# An antibody Fv against a HEPN domain-containing protein

The target, a HEPN domain-containing protein from a Verrucomicrobiota bacterium: MDDTKRQWVRSWLVKAESDLRSARALAGLAEPAKDTAVYHCQQAAEKALKGYLAFRDQPLARTHDLERLLELATELESAFAPLEVQADTLNPYATAFRYPDTLGVHFPSDLEVATAIEHAQTICDFVLDRLPAEARP

The starting Fv: VH: QVQLQQPGAELVKPGASVKLSCKASGYTFTNNDMNWVKQRPGQGLEWIGNINTFSGYTNYNEKFKRKATLTVDTSSSTAYMQLSSLTSDDSAVYYCVRLVFLEKGEAYWGQGTLVTVSA VL: DIVMTQAAPSVSVTPGESVSISCRSSKSVVTSRGDKRLYWFLQRPGQSPQLLIYRGSNRASGVPDRFSGSGSGTAFTLRISRVEAEDVGVYYCLQGRLLPYTFGAGTKLELK

Folding the sequences together gives this model.
């Protein structure tokens, strides 16, 4: 794997870990920013999957849809298929907070934030296990 | 043109092991899992397991977990399945199968290797 | 494991007429986004299986339009219109949603 590709793949995972760190910090505030926390959980999963696809020499998918990204990864490696549970949890959070108005979007509960963090961590860990050490943060 | 080349037949004795090969050509070998499927004479199809040809990670049907071992050699674009402790129940045709289920749905099967276990 | 059931072990059809083959799963093989992880294969005598239908209803390349797939959830149907002699063989459904992948037991198509 050339140095440019290694740095590109690593940068996706660095940003995914940054999103997870942000989600945990926001959830841990005295007054938690729950909507922002779950947004970062979705972003972490999205960036982890895009990092995996970059590692596998796939074109950058122009989507925020975790199910589509997971479908592409599953075609390369069928073991990704069970992550649809985690992707389904997180996928709505991609669009819920694009604008200040959250019409029709239910505000996340403490349990939903905890689940989002757990599911985002699961996707990130799964991707990291499939990367060589040199491409990990 | 995608091809999966398998030997036509293997005759083996009970209790022995056999290593079946599947040589791939016409595509990037590491882009998809390689699947293995068993078919006993006059019977249906059973998925044995698959191996990710890029990473070497394996997934097995629990029924075959103690019977089959999947490996790959990426330098020769060849997938292997070793069957151990052979019995007459292992007499079957064994296929390697590349499944590509995205927008243009494709499946590429080898010709199959007939394994015959006989005393 | 998802159990795939093809209730009819065989069907007989007069050449030129139509036949339907059923497949049922013990759990849904449709993702939350509606992607149907259900596939149909034909194995002609002495040959390897051939993909006919992917994702429930899409014909694989080179498959005649007289083959069509339908269904959702846990119940799927393969329809073959204007049956020809080369359609003789065993038809298998496969679920590809969850590992282990699982096949139905097969339905043999015979000509009357």

The site is largely helical and rich in acidic residues. The heavy chain meets target F55, R56 and the stretch from E71 to S78, while the light chain faces E67, E71, E84 and D88. Numbering runs sequentially along each chain.

All structures and binding changes here are computed, with nothing measured in the lab. Each candidate makes one replacement in the template, the best design so far.

## Around target F55 and S78

The model suggests that heavy-chain F54Y leaves affinity about where it was. Both rings, in CDR-H2, rest against target F55 and R56, so the added hydroxyl seems tolerated without adding much. The template keeps F54.

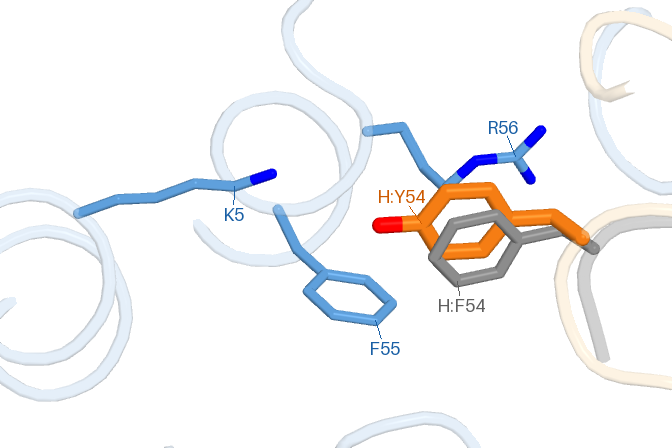
Heavy-chain F54Y beside target F55 and R56, with the old side chain gray, the new one orange and target residues blue. Dashes in these pictures mark polar contacts in a single prediction; only those that persist from model to model count as bonds in the text.

With heavy-chain N59V, predicted affinity falls sharply. N59 only grazes target S78 and A79, yet with valine the model cannot place the antibody reliably. Such slight contact does not explain the loss, and N59 stays.

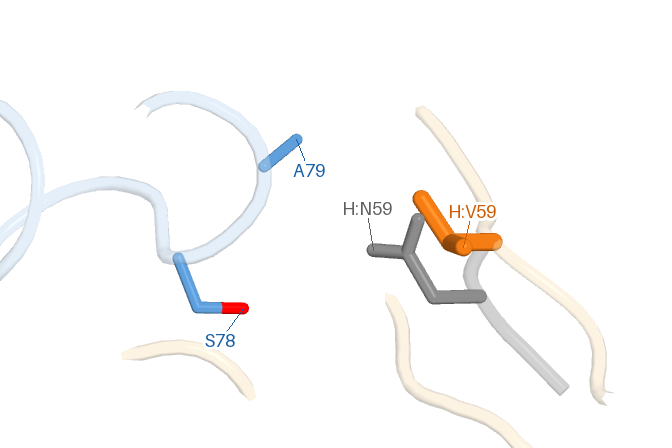
Heavy-chain N59V near target S78 and A79.

The heavy-chain Y57N candidate performs better than the template in the prediction. The tyrosine lies against target R130 and hydrogen-bonds to the D129 backbone; asparagine bonds to E77 instead. A short amide seems well suited to that carboxylate, and this candidate becomes the template.

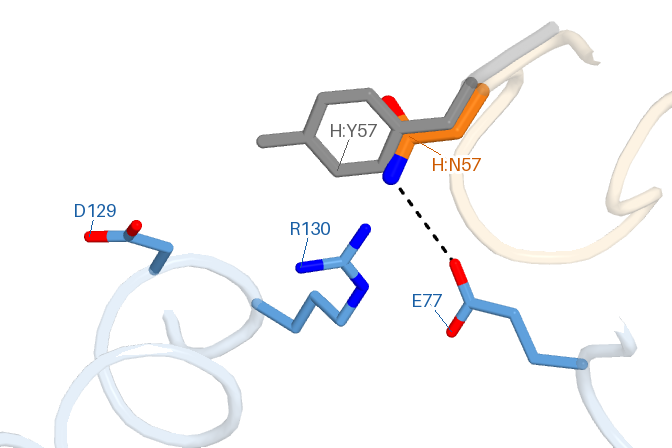
Heavy-chain Y57N with target E77, D129 and R130.

The predicted outcome of light-chain L99R is a loss of binding. In CDR-L3, leucine brushes target S78, while arginine brushes A79 and finds no salt bridge. Light-chain R33 gains one with target D88, but heavy-chain N57 loses its bond to E77, which may contribute to the decline. L99 is retained.

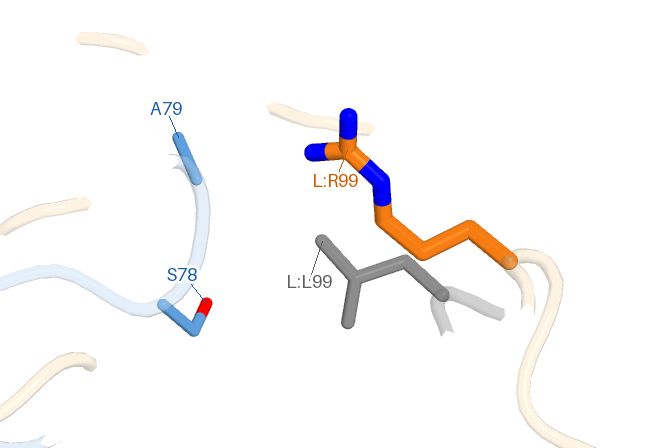
Light-chain L99R near target S78 and A79.

On this prediction, heavy-chain N52Y would make binding much weaker. N52 hydrogen-bonds to the backbone of target L76 and sits against E77, whereas the tyrosine candidate has no dependable binding pose. A large ring probably cannot fit where the amide reaches the backbone, so N52 remains.

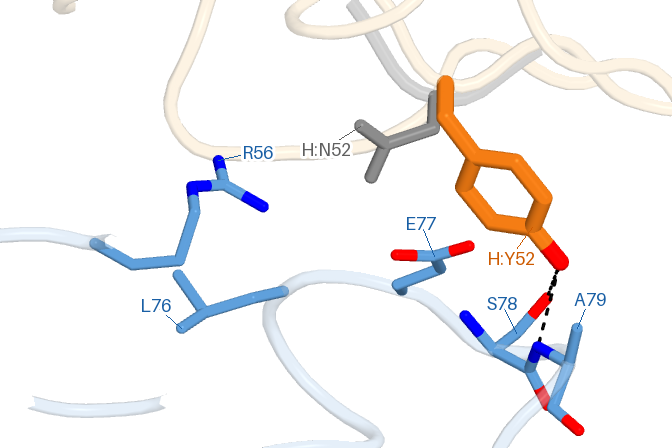
Heavy-chain N52Y beside target L76, E77 and S78.

## The flanks of the site

The model suggests that heavy-chain N31I raises affinity. In CDR-H1, asparagine makes only glancing contact with target R56, E75 and L76. Isoleucine settles against L76, plausibly giving that leucine a better hydrophobic partner. A salt bridge also appears between light-chain R37 and target E71. I31 joins the template.

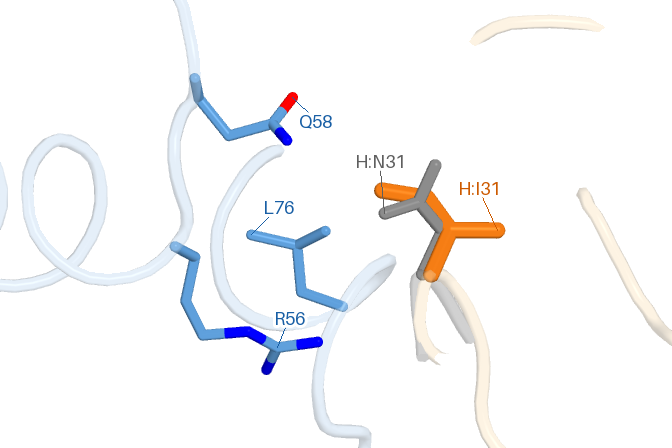
Heavy-chain N31I with target R56, Q58 and L76.

With light-chain S32I, predicted affinity is preserved. In CDR-L1, serine hydrogen-bonds to target D88; isoleucine leans on V85 and D88 and makes a backbone hydrogen bond with E84. Meanwhile, light-chain T31 loses its bond to target E67, and light-chain R37 its bridge to E71. Gains and losses appear to cancel, and the template keeps S32.

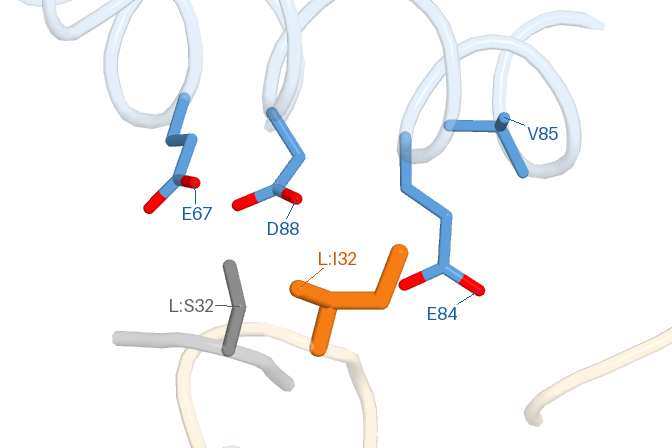
Light-chain S32I among target E67, E84, V85 and D88.

The heavy-chain F54W candidate is predicted to bind less well than the template. Tryptophan touches target F55 and R56 just as phenylalanine does, so the contacts offer no clear cause. Since tyrosine is tolerated, the larger fused ring may simply fit less well. F54 stays.

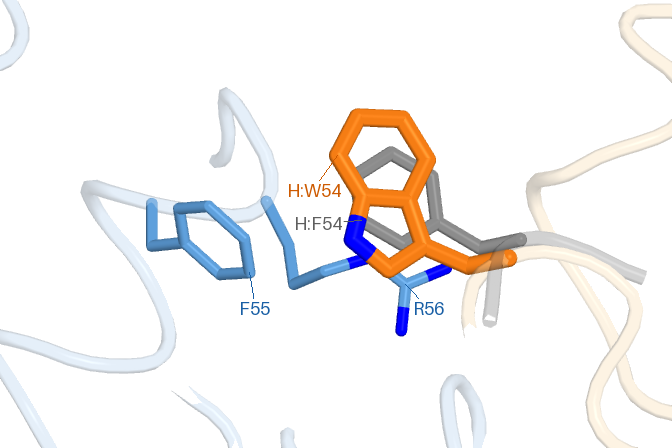
Heavy-chain F54W against target F55 and R56.

## Polar contacts at target S78 and E71

The computed outcome of heavy-chain D33S is a large loss of binding. D33, in CDR-H1, hydrogen-bonds to both the backbone and side chain of target S78. With serine, no convincing complex emerges, perhaps because a short hydroxyl cannot reproduce the carboxylate's reach and geometry. The template keeps D33.

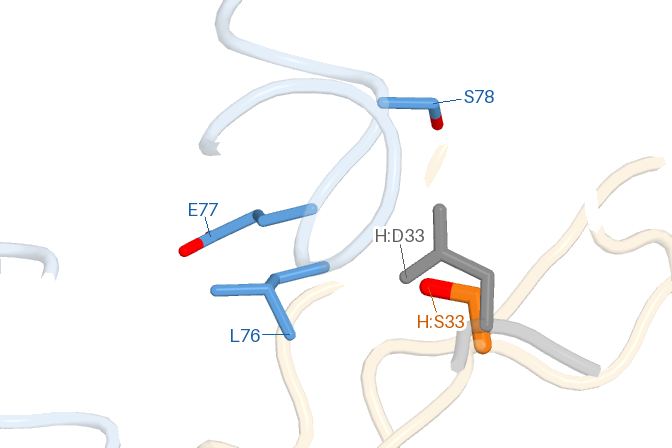
Heavy-chain D33S, laid onto the earlier design's pose, with target L76, E77 and S78.

On this prediction, light-chain R37F would weaken binding greatly. Phenylalanine cannot make arginine's salt bridge with target E71, and the antibody's placement becomes uncertain. However, the light-chain S32I candidate loses that bridge without a net cost, so R37 may also support its own loop. It is retained.

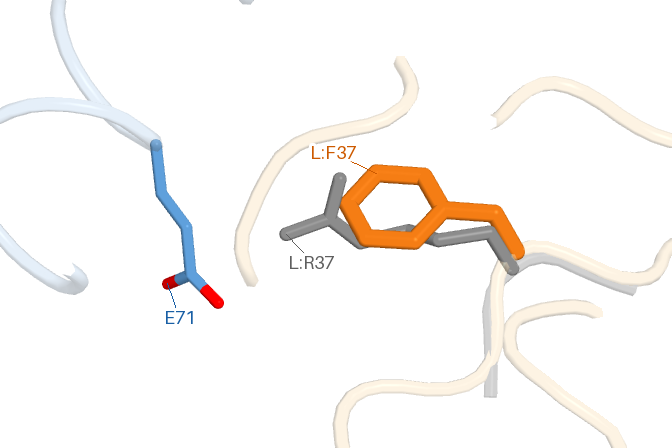
Light-chain R37F, laid onto the earlier design's pose, near target E71.

The model suggests that light-chain D35N increases affinity. Aspartate puts a negative charge close to target E71, while the similarly sized, neutral asparagine only skims it. Relief of repulsion is the likely benefit, even though light-chain R33 now approaches the like-charged target R68. This candidate becomes the template.

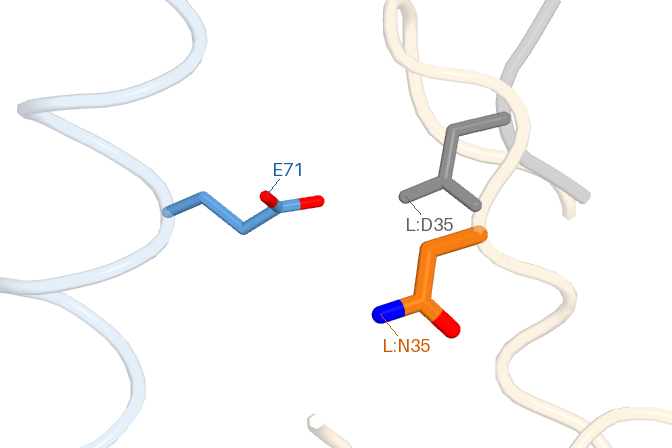
Light-chain D35N beside target E71.

With heavy-chain D33G, predicted affinity drops steeply. The hydrogen bonds to target S78 vanish, and glycine makes no consistent contact. Heavy-chain I31 also leaves target L76, although heavy-chain N52 gains a bond to E77. Together with the serine result, this points to the carboxylate as an anchor, and D33 stays.

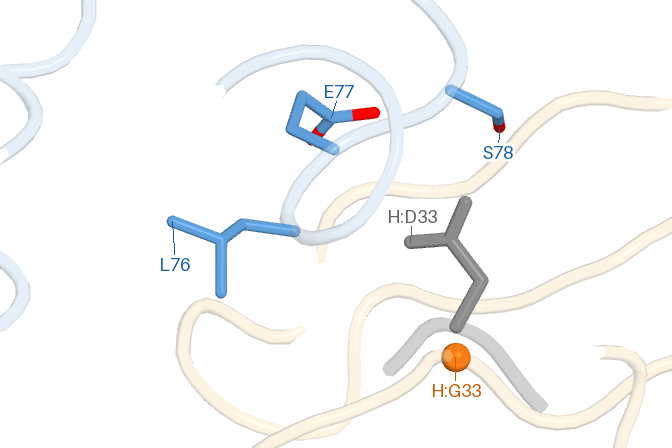
Heavy-chain D33G with target L76, E77 and S78.

## Around target E75 and R56

The heavy-chain L102P candidate fares worse than the template in the prediction. In CDR-H3, leucine lies along target E71, L72 and E75 and makes a backbone hydrogen bond with E75. Proline touches E71, T74 and E75 but has no backbone NH to donate. Both this position and heavy-chain F101 lose their bonds to E75, and a new one from heavy-chain K104 apparently does not compensate. L102 remains.

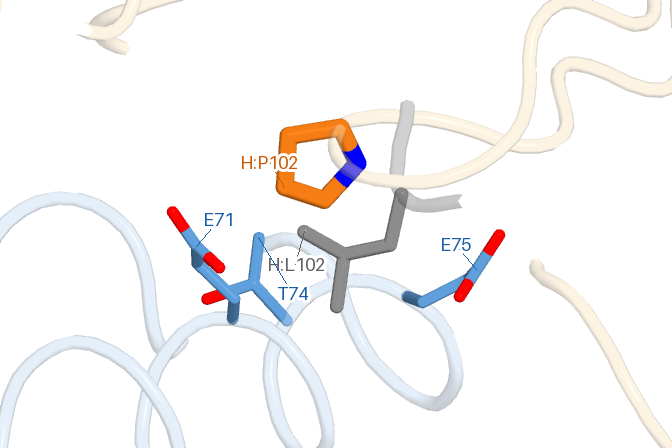
Heavy-chain L102P with target E71, T74 and E75, the old binder laid onto the new pose.

The predicted outcome of heavy-chain V100N is a severe loss of binding. Valine hardly meets target E75, whereas asparagine presses against it and bonds to its backbone. Yet heavy-chain F101 and L102 both lose their backbone bonds to E75. Valine may hold the loop in the shape those bonds require, and the template keeps it.

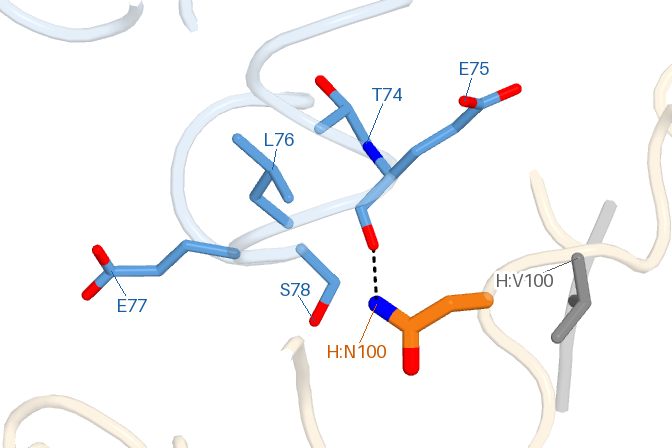
Heavy-chain V100N beside the target stretch from T74 to S78.

On this prediction, heavy-chain F54Q would make binding far weaker. Glutamine preserves contact with target F55 and R56 and adds a hydrogen bond to R56. However, heavy-chain N52 switches its bond from the target L76 backbone to E77, and heavy-chain N57 loses E77. A flat ring of the right size may steady CDR-H2 in a way a flexible amide cannot. F54 stays.

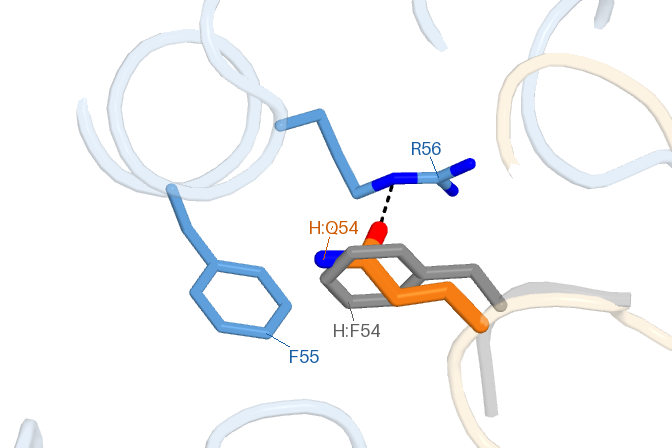
Heavy-chain F54Q against target F55 and R56.

## The interface as a whole

The best design combines heavy-chain N31I and Y57N with light-chain D35N. It has a confidently modelled interface and is predicted to bind far better than the starting Fv.

Its sequence: VH: QVQLQQPGAELVKPGASVKLSCKASGYTFTINDMNWVKQRPGQGLEWIGNINTFSGNTNYNEKFKRKATLTVDTSSSTAYMQLSSLTSDDSAVYYCVRLVFLEKGEAYWGQGTLVTVSA VL: DIVMTQAAPSVSVTPGESVSISCRSSKSVVTSRGNKRLYWFLQRPGQSPQLLIYRGSNRASGVPDRFSGSGSGTAFTLRISRVEAEDVGVYYCLQGRLLPYTFGAGTKLELK

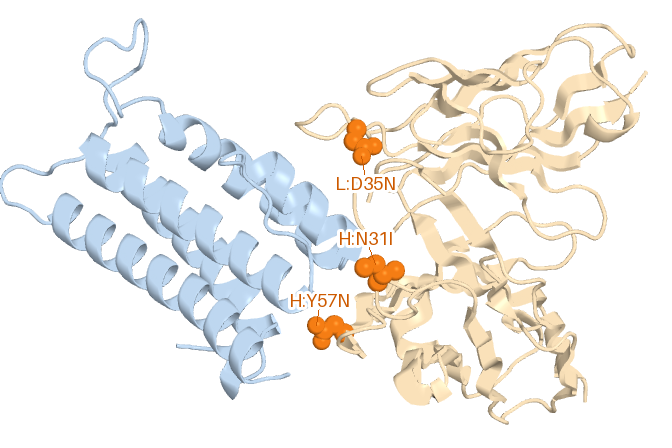
The final complex, with the target pale blue, the binder pale orange and the side chains that differ from the start as orange spheres.

The predictions favor a heavy chain that grips target E75 to S78 with precisely placed polar groups: D33 at S78, N52 at the L76 backbone, N57 at E77, and the backbone of F101 and L102 at E75. Around these, they favor hydrophobic isoleucine at heavy-chain 31 against L76, and phenylalanine or tyrosine at heavy-chain 54 against F55 and R56.

On the light chain, they favor a neutral amide at 35 near target E71, and keeping R37. In the final model, light-chain R33 forms salt bridges with target D65 and E71, and R97 with E84, though neither is tested by replacement. Light-chain 32 accepts serine or isoleucine.

The predictions argue against a negative charge at light-chain 35, arginine at light-chain 99, and, in the heavy chain, shortening D33, a bulky ring at 52 or proline at 102. They also favor retaining heavy-chain N59 and V100, where replacement is costly despite little direct contact with the target.